# Mutating a nanobody against archaeal SRP19

The target is the signal recognition particle 19 kDa protein (SRP19) from Archaea.

Target sequence: MRDHSKWVIWPEYLDARRSRKEGRRVPLNLAIPKPTIKEIIKSAKMLDLNPVYVEDKKYPKNWWASKGLVLVDKKASKEKILKMIAQKIRELRST

Starting nanobody, numbered sequentially rather than by an antibody scheme: QVQLVESGGGLVQAGGSLRLSCAASGFSFSVWRMEWYRQAPGKEREGVAFIFGDGHGTRYADSVKGRFTISRDNAKNTVYLQMNSLKPEDTAVYYCNVMVITSLLRSEHYWGQGTQVTVSA

The predicted pose of the binder on its target:
Amino acid sequence: MRDHSKWVIWPEYLDARRSRKEGRRVPLNLAIPKPTIKEIIKSAKMLDLNPVYVEDKKYPKNWWASKGLVLVDKKASKEKILKMIAQKIRELRST
Amino acid sequence: QVQLVESGGGLVQAGGSLRLSCAASGFSFSVWRMEWYRQAPGKEREGVAFIFGDGHGTRYADSVKGRFTISRDNAKNTVYLQMNSLKPEDTAVYYCNVMVITSLLRSEHYWGQGTQVTVSA
Repeated sequence: MRDHSKWVIWPEYLDARRSRKEGRRVPLNLAIPKPTIKEIIKSAKMLDLNPVYVEDKKYPKNWWASKGLVLVDKKASKEKILKMIAQKIRELRST
Repeated sequence: QVQLVESGGGLVQAGGSLRLSCAASGFSFSVWRMEWYRQAPGKEREGVAFIFGDGHGTRYADSVKGRFTISRDNAKNTVYLQMNSLKPEDTAVYYCNVMVITSLLRSEHYWGQGTQVTVSA
């Protein structure tokens, strides 16, 4: 995998339960509590970002409990893409 | 090949400080988040802290929050764990870990050999 072709999206980037010091990268008013990998994939597909899910295989006692990450096309800056995905998830949750 | 080498462990009295280092090679260091774990005798390995690849974003186990600080130097491919106000219960082997994606789009975790930290009362 060549990292310059896709952005790495960690769910924490979008998570309203996290501070910016803890890894949130979108404004709180756009963030979503407990964003799931499934929601990120669905949103990225709707935005035509060709997402790829990469599962994080479990190992003993990992309190941050990451399920993995999503790779998306670099069709815009990482910050803009994160905001677009966050907004799409908010739209999906309201329907 | 991915290699992680921890150093900086040792024997220290309670209340003291140590700084652990993890030298990394074989992957795009600045892309991937780096994690510290520890394992005390007779216990399962537990997560201590992690830091995202750009250095923005850290999280800590409740038991070490306020006492430990994780940081990284992407120019030196090194992650650090500054441990202050050490307690006997911090005694453990400390491990550095990274998850990277292989060419088959599969995640793989890599571990260092560990460095022993012993905190005497």

All structures and binding effects described here are computed, not measured.

## G47N and F52V

If G47N and F52V are made in the starting nanobody, binding is predicted to be far poorer. Framework Gly47 makes a backbone hydrogen bond to target Trp63, while CDR2 Phe52 lies against target Trp10, Glu12, Tyr13 and Gly23. Valine offers much less surface than that ring, but the variant has no reliable modelled pose, so we cannot see what gives way.

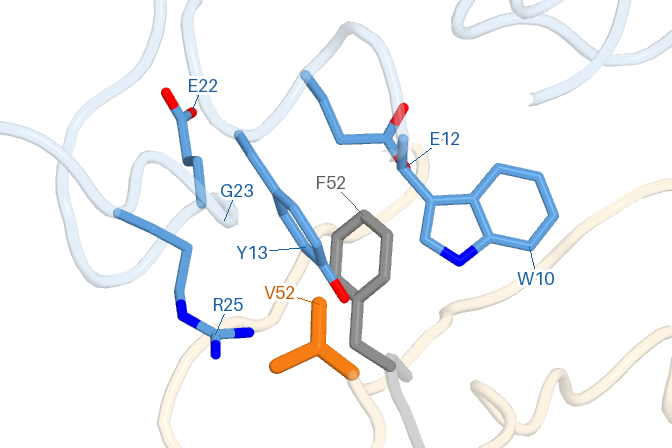
F52V near target Trp10, Glu12, Tyr13 and Gly23, with the old side chain gray, the new one orange and target residues blue. In every panel, a dashed line is a polar contact in that particular model; the text counts only contacts that most of the models share.

## G47F and I101Y

With the starting design as the baseline, G47F and I101Y sharply lower predicted affinity. CDR3 Ile101 rests on a hydrophobic patch formed by target Val54, Leu69 and Leu71. Both mutations add large rings, and either might crowd the interface, though again no dependable pose emerges.

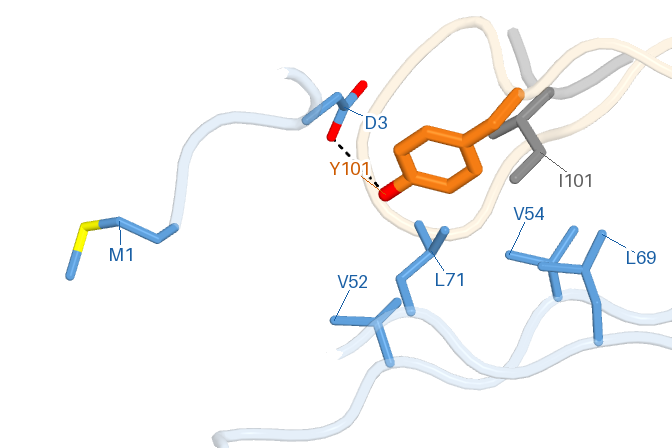
I101Y near target Val54, Leu69 and Leu71.

## T102S and L105F

Of the starting design and the T102S/L105F variant, neither is predicted to bind appreciably better. In CDR3, position 102 goes from no stable contact to grazing target Met1. Leu105 only brushes target Val52 and Val54, whereas phenylalanine packs against Met1, Val52 and Leu71.

Nanobody Arg45 also gains contact with target Pro60, but nanobody Glu35 and Tyr37 lose their hydrogen bonds to target Tyr59. Gains and losses may cancel, and the starting design is retained.

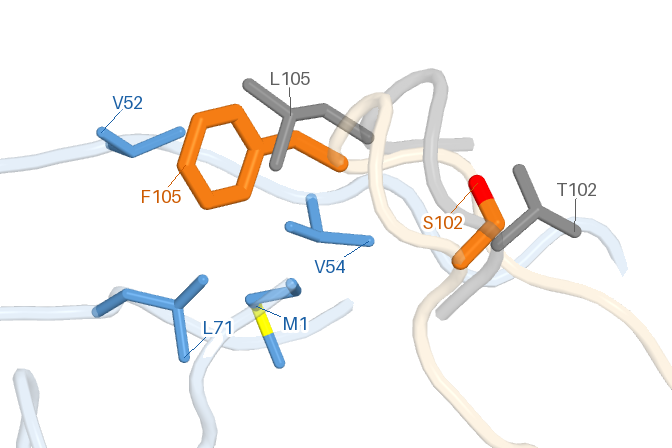
L105F and T102S near target Met1, Val52, Val54 and Leu71.

## I101A and S107G

If I101A and S107G are made, binding is expected to be better. Both shrink CDR3 side chains. Ala101 keeps its contact with target Val54 but gives up Leu69 and Leu71. Ser107 hydrogen-bonds to the backbone of target Glu55, whereas glycine only skims Val54 and Glu55.

Lost contacts do not explain a gain. Perhaps the trimmed, more flexible loop settles more easily against the target strand. Both mutations are carried forward, making this the best design so far.

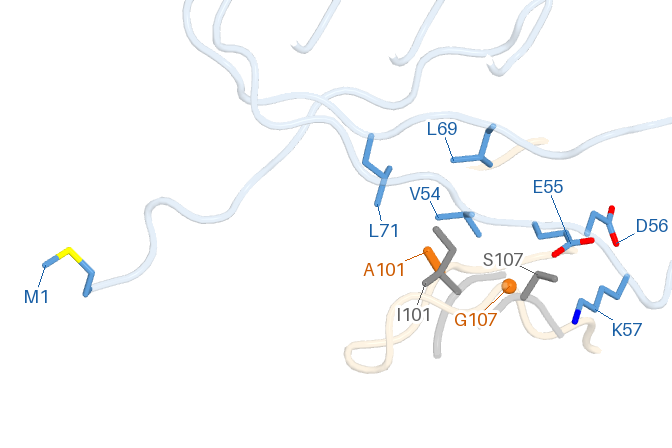
I101A and S107G near target Val54, Glu55, Leu69 and Leu71.

## F52L and D54E

With the best design so far as the baseline, F52L and D54E lower predicted affinity. Leu52 still packs against target Trp10 and Tyr13, but loses Glu12 and Gly23. Also in CDR2, Glu54 preserves the aspartate's salt bridge to target Arg25 and adds one to Lys78.

Nanobody Val31 gains packing on target Val8, and nanobody Gly107 a backbone hydrogen bond to target Glu55. These additions may be worth less than the lost aromatic ring.

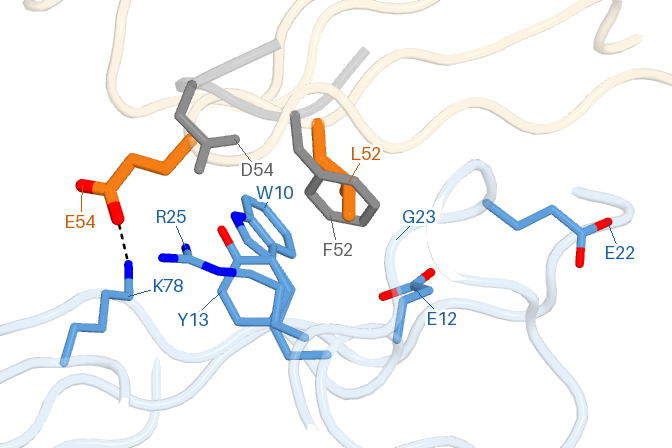
F52L and D54E near target Trp10, Tyr13, Arg25 and Lys78.

## V48A and H109Y

Of the best design so far and the V48A/H109Y variant, the former is predicted to bind far better. Framework position 48 only grazes target Trp63 either way. CDR3 His109 hydrogen-bonds to target Asp56 and packs against it and Tyr59. Tyrosine keeps Asp56 but trades Tyr59 for Lys57 and Lys58.

Contacts with the target's Trp63 and Trp64 also rearrange. Nanobody Gly47 and Arg59 lose Trp63, Tyr37 moves from Trp64 to Trp63, and Arg33 picks up Trp64. The larger ring may shift how the whole nanobody sits.

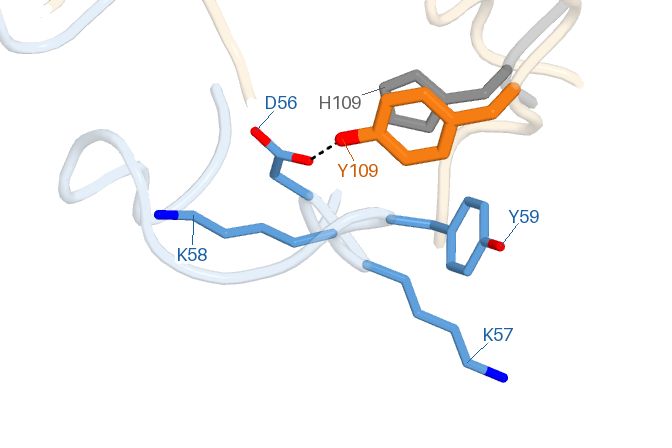
H109Y near target Asp56, Lys57, Lys58 and Tyr59.

## V31L and G107R

If V31L and G107R are made, binding is likely to be much poorer. In CDR1, Val31 barely reaches target Val8, and leucine instead meets Asp3. Arg107 packs against target Val54 and Glu55, which glycine only skims, but forms no salt bridge. Meanwhile, nanobody Gly47 and Arg59 lose their hold on target Trp63, suggesting that local packing comes at the expense of the wider fit.

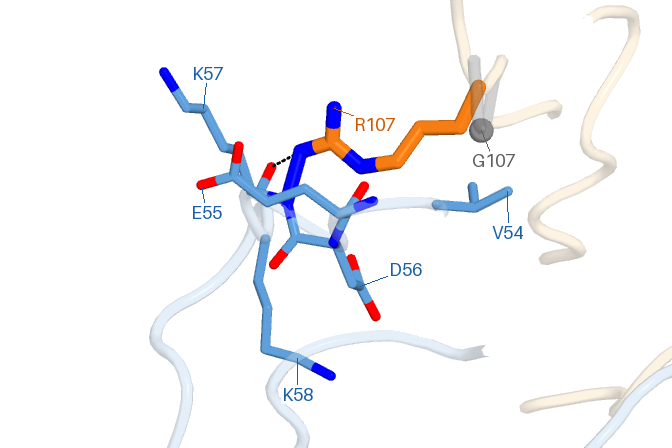
G107R near target Val54, Glu55 and Asp56.

## F52V and G107T

Against the best design so far, F52V and G107T greatly reduce predicted affinity. Valine removes the ring that covers target Trp10 and Tyr13, while threonine puts a branched side chain in the CDR3 loop beside target Val54 and Glu55. No trustworthy pose results. Both F52V variants behave this way, casting suspicion on the valine without isolating it.

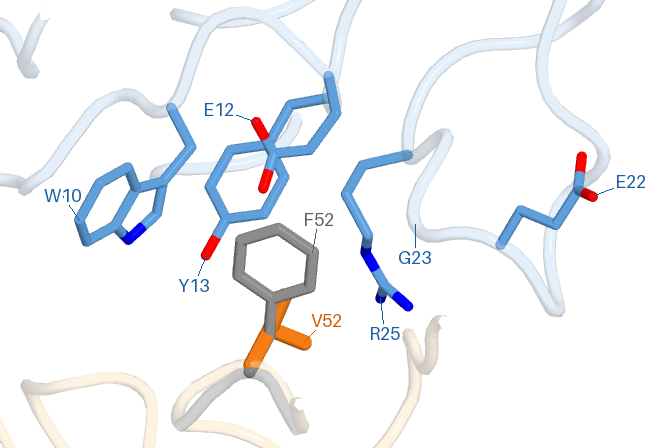
F52V near target Trp10, Glu12, Tyr13 and Gly23.

## M99R and H109S

Between the best design so far and the M99R/H109S variant, the predicted better binder is the former, by a wide margin. CDR3 Met99 packs against target Asp56 and Leu69. Arginine loses Leu69 but gains a salt bridge to Asp56, a hydrogen bond to the Glu55 backbone and packing on Tyr59.

Ser109 gives up histidine's hydrogen bond and packing, barely reaching target Tyr59, and nanobody Ala101 leaves target Val54. Charged groups are costly to strip of water, so the new salt bridge may not repay these losses.

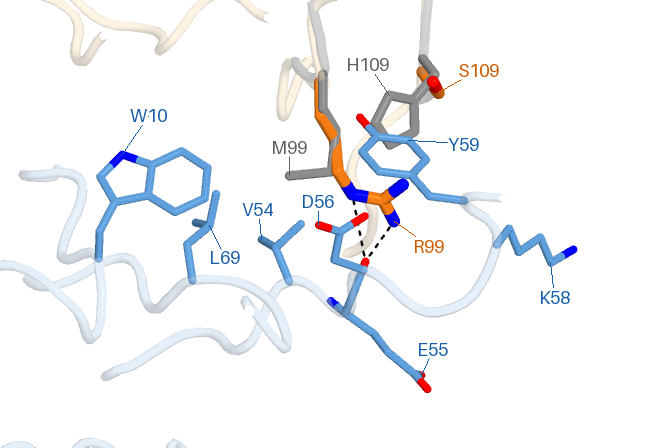
M99R and H109S near target Glu55, Asp56, Tyr59 and Leu69.

## G47T and A49I

If the framework mutations G47T and A49I are made, binding is expected to be poorer. Thr47 keeps the backbone hydrogen bond to target Trp63 and adds packing on Trp63 and Trp64. Position 49 only brushes Trp63 before and after. Target Trp64 loses nanobody Tyr37 and gains Arg33, so the added bulk may displace an existing aromatic contact.

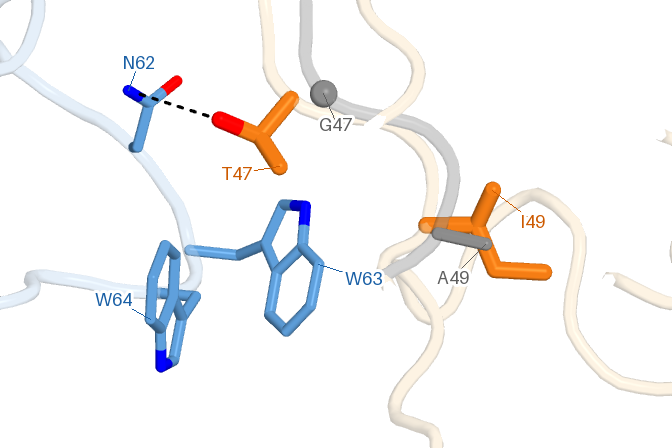
G47T and A49I near target Trp63 and Trp64.

## G47P and F50T

Relative to the best design so far, G47P and F50T lower predicted affinity. Proline packs against target Trp63 but has no backbone NH to donate, and the hydrogen bond disappears. In CDR2, Thr50 still touches target Trp64, with a smaller side chain than phenylalanine. Trp64 gains nanobody Arg59 but again loses Tyr37. Either the missing bond or the reduced aromatic packing could be responsible.

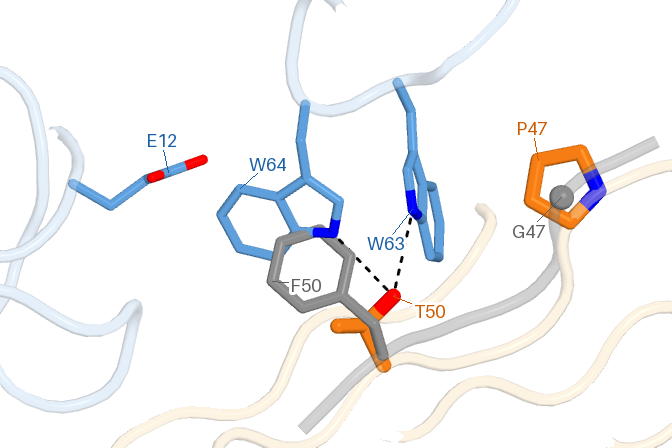
G47P and F50T near target Trp63 and Trp64.

## G47S and R106L

Of the best design so far and the G47S/R106L variant, the former is the much stronger predicted binder. Ser47 keeps the backbone bond to target Trp63 and packs against Asn62 and Trp63. CDR3 Arg106 grazes target Val54, and leucine grazes Val54 and Glu55.

Nanobody Gly107 gains a backbone hydrogen bond to target Glu55, but nanobody Tyr37 once more loses target Trp64. Even serine may intrude on the space that Gly47 leaves open.

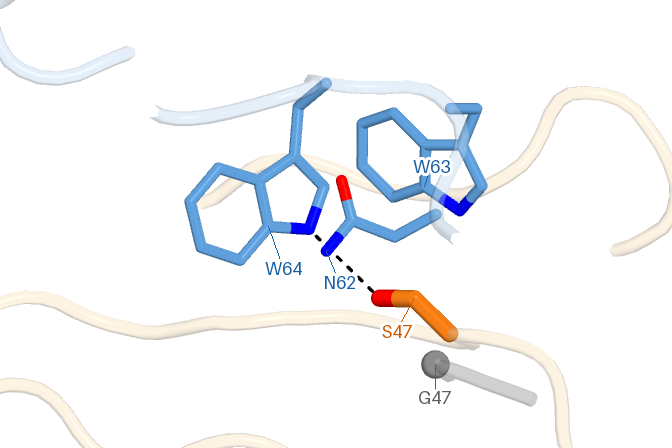
G47S near target Asn62, Trp63 and Trp64.

## F52G and D54L

If F52G and D54L are made, binding is predicted to be far poorer. Glycine loses all of Phe52's packing around target Trp10 and Tyr13, and leucine cannot replace the salt bridge from nanobody Asp54 to target Arg25. Neither new residue holds a stable contact, and nanobody His109 also loses target Tyr59. Removing two CDR2 anchors together plausibly explains the large drop.

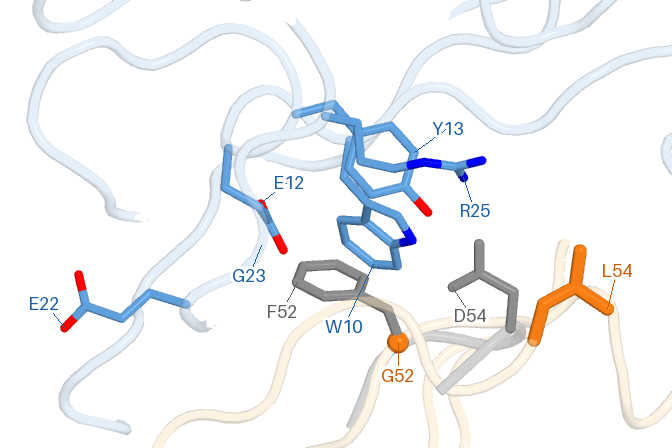
F52G and D54L near target Trp10, Tyr13 and Arg25.

## G47A and F52Y

With the best design so far as the baseline, G47A and F52Y leave predicted affinity about unchanged. Ala47 keeps the backbone bond to target Trp63 and packs against both Trp63 and Trp64, without displacing nanobody Tyr37. Tyr52 retains the ring contacts with target Trp10, Tyr13 and Gly23, and hydrogen-bonds to Glu12. Both mutations may be neutral, or one may offset the other. Neither is carried forward from this variant.

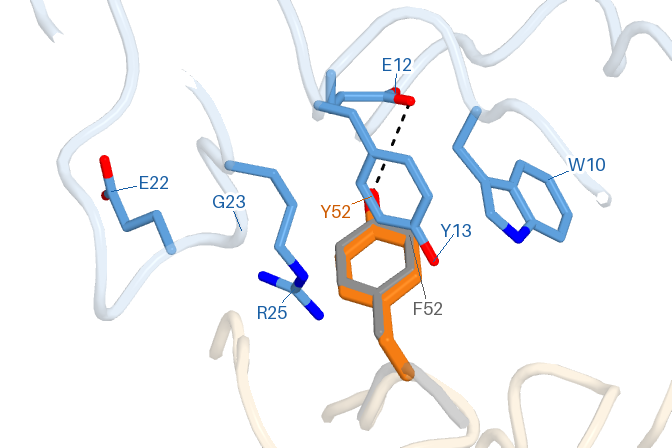
F52Y near target Trp10, Glu12, Tyr13 and Gly23.

## M99L and G107L

Between the best design so far and the M99L/G107L variant, the former is expected to bind better. Leu99 loses methionine's packing on target Asp56 and Leu69, only brushing Trp10 and Asp56. Leu107 spreads across target Trp10, Val54, Glu55, Asp56 and Leu69, and makes a backbone hydrogen bond to Glu55.

Nanobody Ala101, however, loses target Val54. Leu107 may be taking over its neighbors' surface without improving the loop's overall fit.

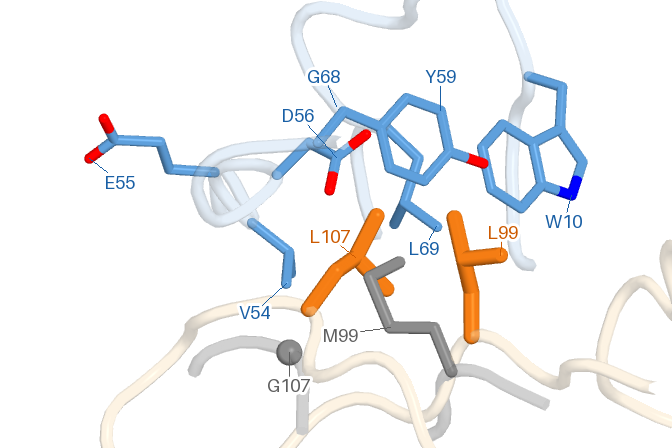
G107L and M99L near target Trp10, Val54, Glu55, Asp56 and Leu69.

## E46D and G107R

If E46D and G107R are made, binding is likely to be much poorer. Framework position 46 has no stable target contact with either side chain. Arg107 again packs against target Val54 and Glu55, and this time nanobody Ala101 loses Val54. Both G107R variants fall steeply with different partner mutations, which suggests that arginine suits this position poorly.

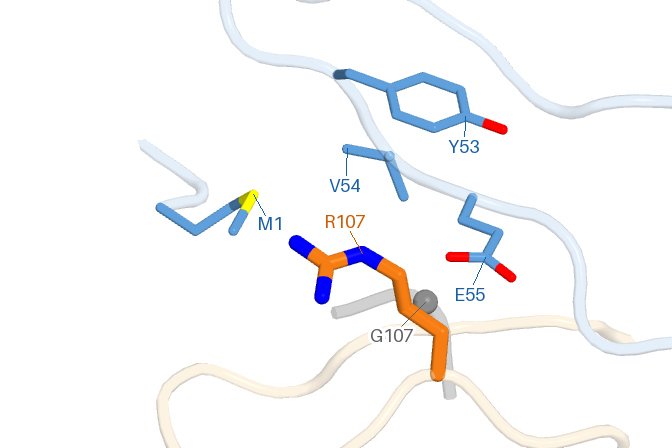
G107R near target Val54 and Glu55.

## F52Y and R106L

Compared with the best design so far, F52Y and R106L raise predicted affinity. Tyr52 keeps the ring against target Trp10, Tyr13 and Gly23 and adds a hydrogen bond to Glu12, whose carboxylate is a good partner for a hydroxyl. Leu106 removes a positive charge but only grazes target Val54 and Glu55. Nanobody Gly107 gains a backbone hydrogen bond to target Glu55, and framework Trp111 packs against target Pro60.

Neither mutation is tested alone, so the credit belongs to the pair. Their earlier partners at position 47 may have masked a benefit. Both join I101A and S107G in the best design so far.

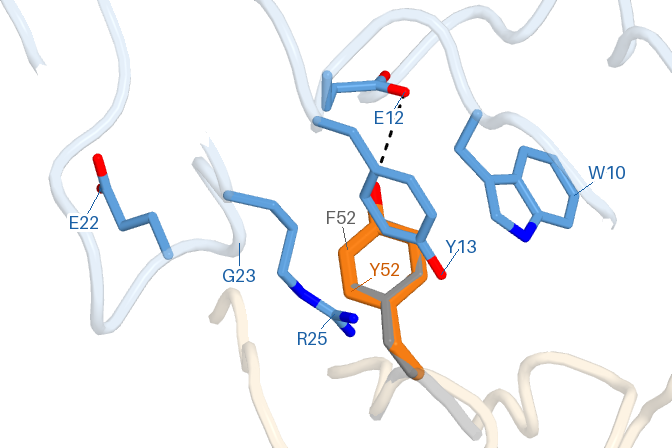
F52Y near target Trp10, Glu12, Tyr13 and Gly23.

## G47S and H109Y

Of the updated best design so far and the G47S/H109Y variant, the former is predicted to bind far better. Ser47 keeps its backbone bond and adds hydrogen bonds to target Trp63 and Trp64. Tyr109 retains target Asp56 but moves from Lys58, which His109 now contacts, to Lys57.

Nanobody Arg33 gains a salt bridge to target Asp56 and packing on Trp64, and nanobody Phe50 reaches target Trp63. Yet nanobody Tyr37 loses target Asn62 and Trp64, and nanobody His56 loses its backbone bond to target Arg25. The new contacts appear not to compensate for this rearrangement.

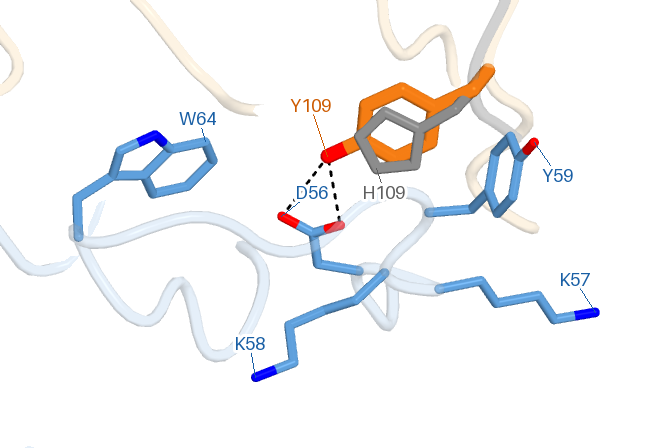
H109Y near target Asp56, Lys57 and Lys58.

## A101I and L105G

If A101I and L105G are made, binding is expected to be comparable. Restoring Ile101 adds target Leu71 to the Val54 contact. Gly105 gives up the packing that leucine now makes on target Met1 and Val52, and nanobody Gly107 loses its backbone bond to target Glu55. These effects may balance, so alanine at 101 does not look essential. The best design so far is retained.

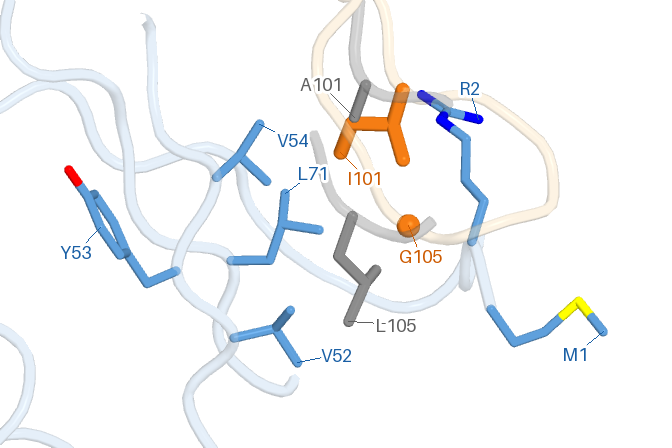
A101I and L105G near target Met1, Val52, Val54 and Leu71.

## The final design

The best design overall carries F52Y, I101A, R106L and S107G. It is predicted to bind far better than the starting nanobody, with moderate confidence in the modelled interface.

Final sequence: QVQLVESGGGLVQAGGSLRLSCAASGFSFSVWRMEWYRQAPGKEREGVAFIYGDGHGTRYADSVKGRFTISRDNAKNTVYLQMNSLKPEDTAVYYCNVMVATSLLLGEHYWGQGTQVTVSA

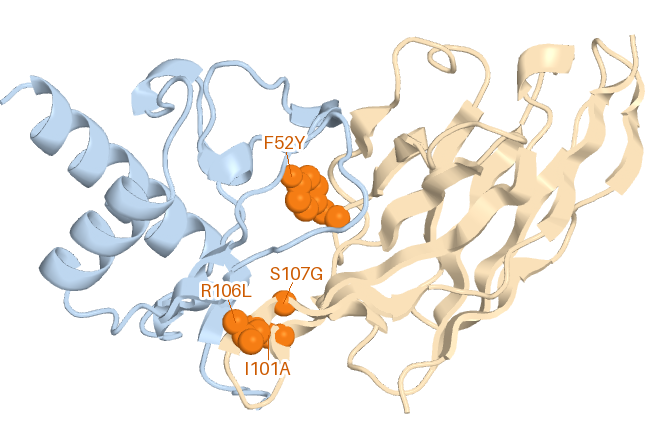
The final complex, with the target pale blue, the nanobody pale orange and side chains that differ from the start as orange spheres.

## What the predictions favor

Because the mutations come in pairs, preferences at single positions are inferences. Around target Trp10 and Tyr13, the predictions favor an aromatic ring at nanobody position 52, with tyrosine also able to hydrogen-bond to target Glu12. Nearby, an acidic residue at nanobody position 54 complements target Arg25.

Target Trp63 and Trp64 are best served by room at nanobody position 47, with Tyr37 and Phe50 packing against Trp64. Glycine is favored at 47 and alanine may be tolerated, while every variant with anything larger ranks lower.

In CDR3, the predictions favor Met99 against target Trp10, Asp56 and Leu69, and His109 hydrogen-bonded to target Asp56. Along target Val54 and Glu55, they favor a modest aliphatic side chain at nanobody position 101 and glycine at 107, with Leu106 supported only alongside Tyr52.

The changes to avoid are losing the ring at nanobody position 52, adding bulk at 47 or 107, and replacing Met99 or His109. New contacts often fail to help when established ones, especially those with the target's tryptophans, are lost in exchange.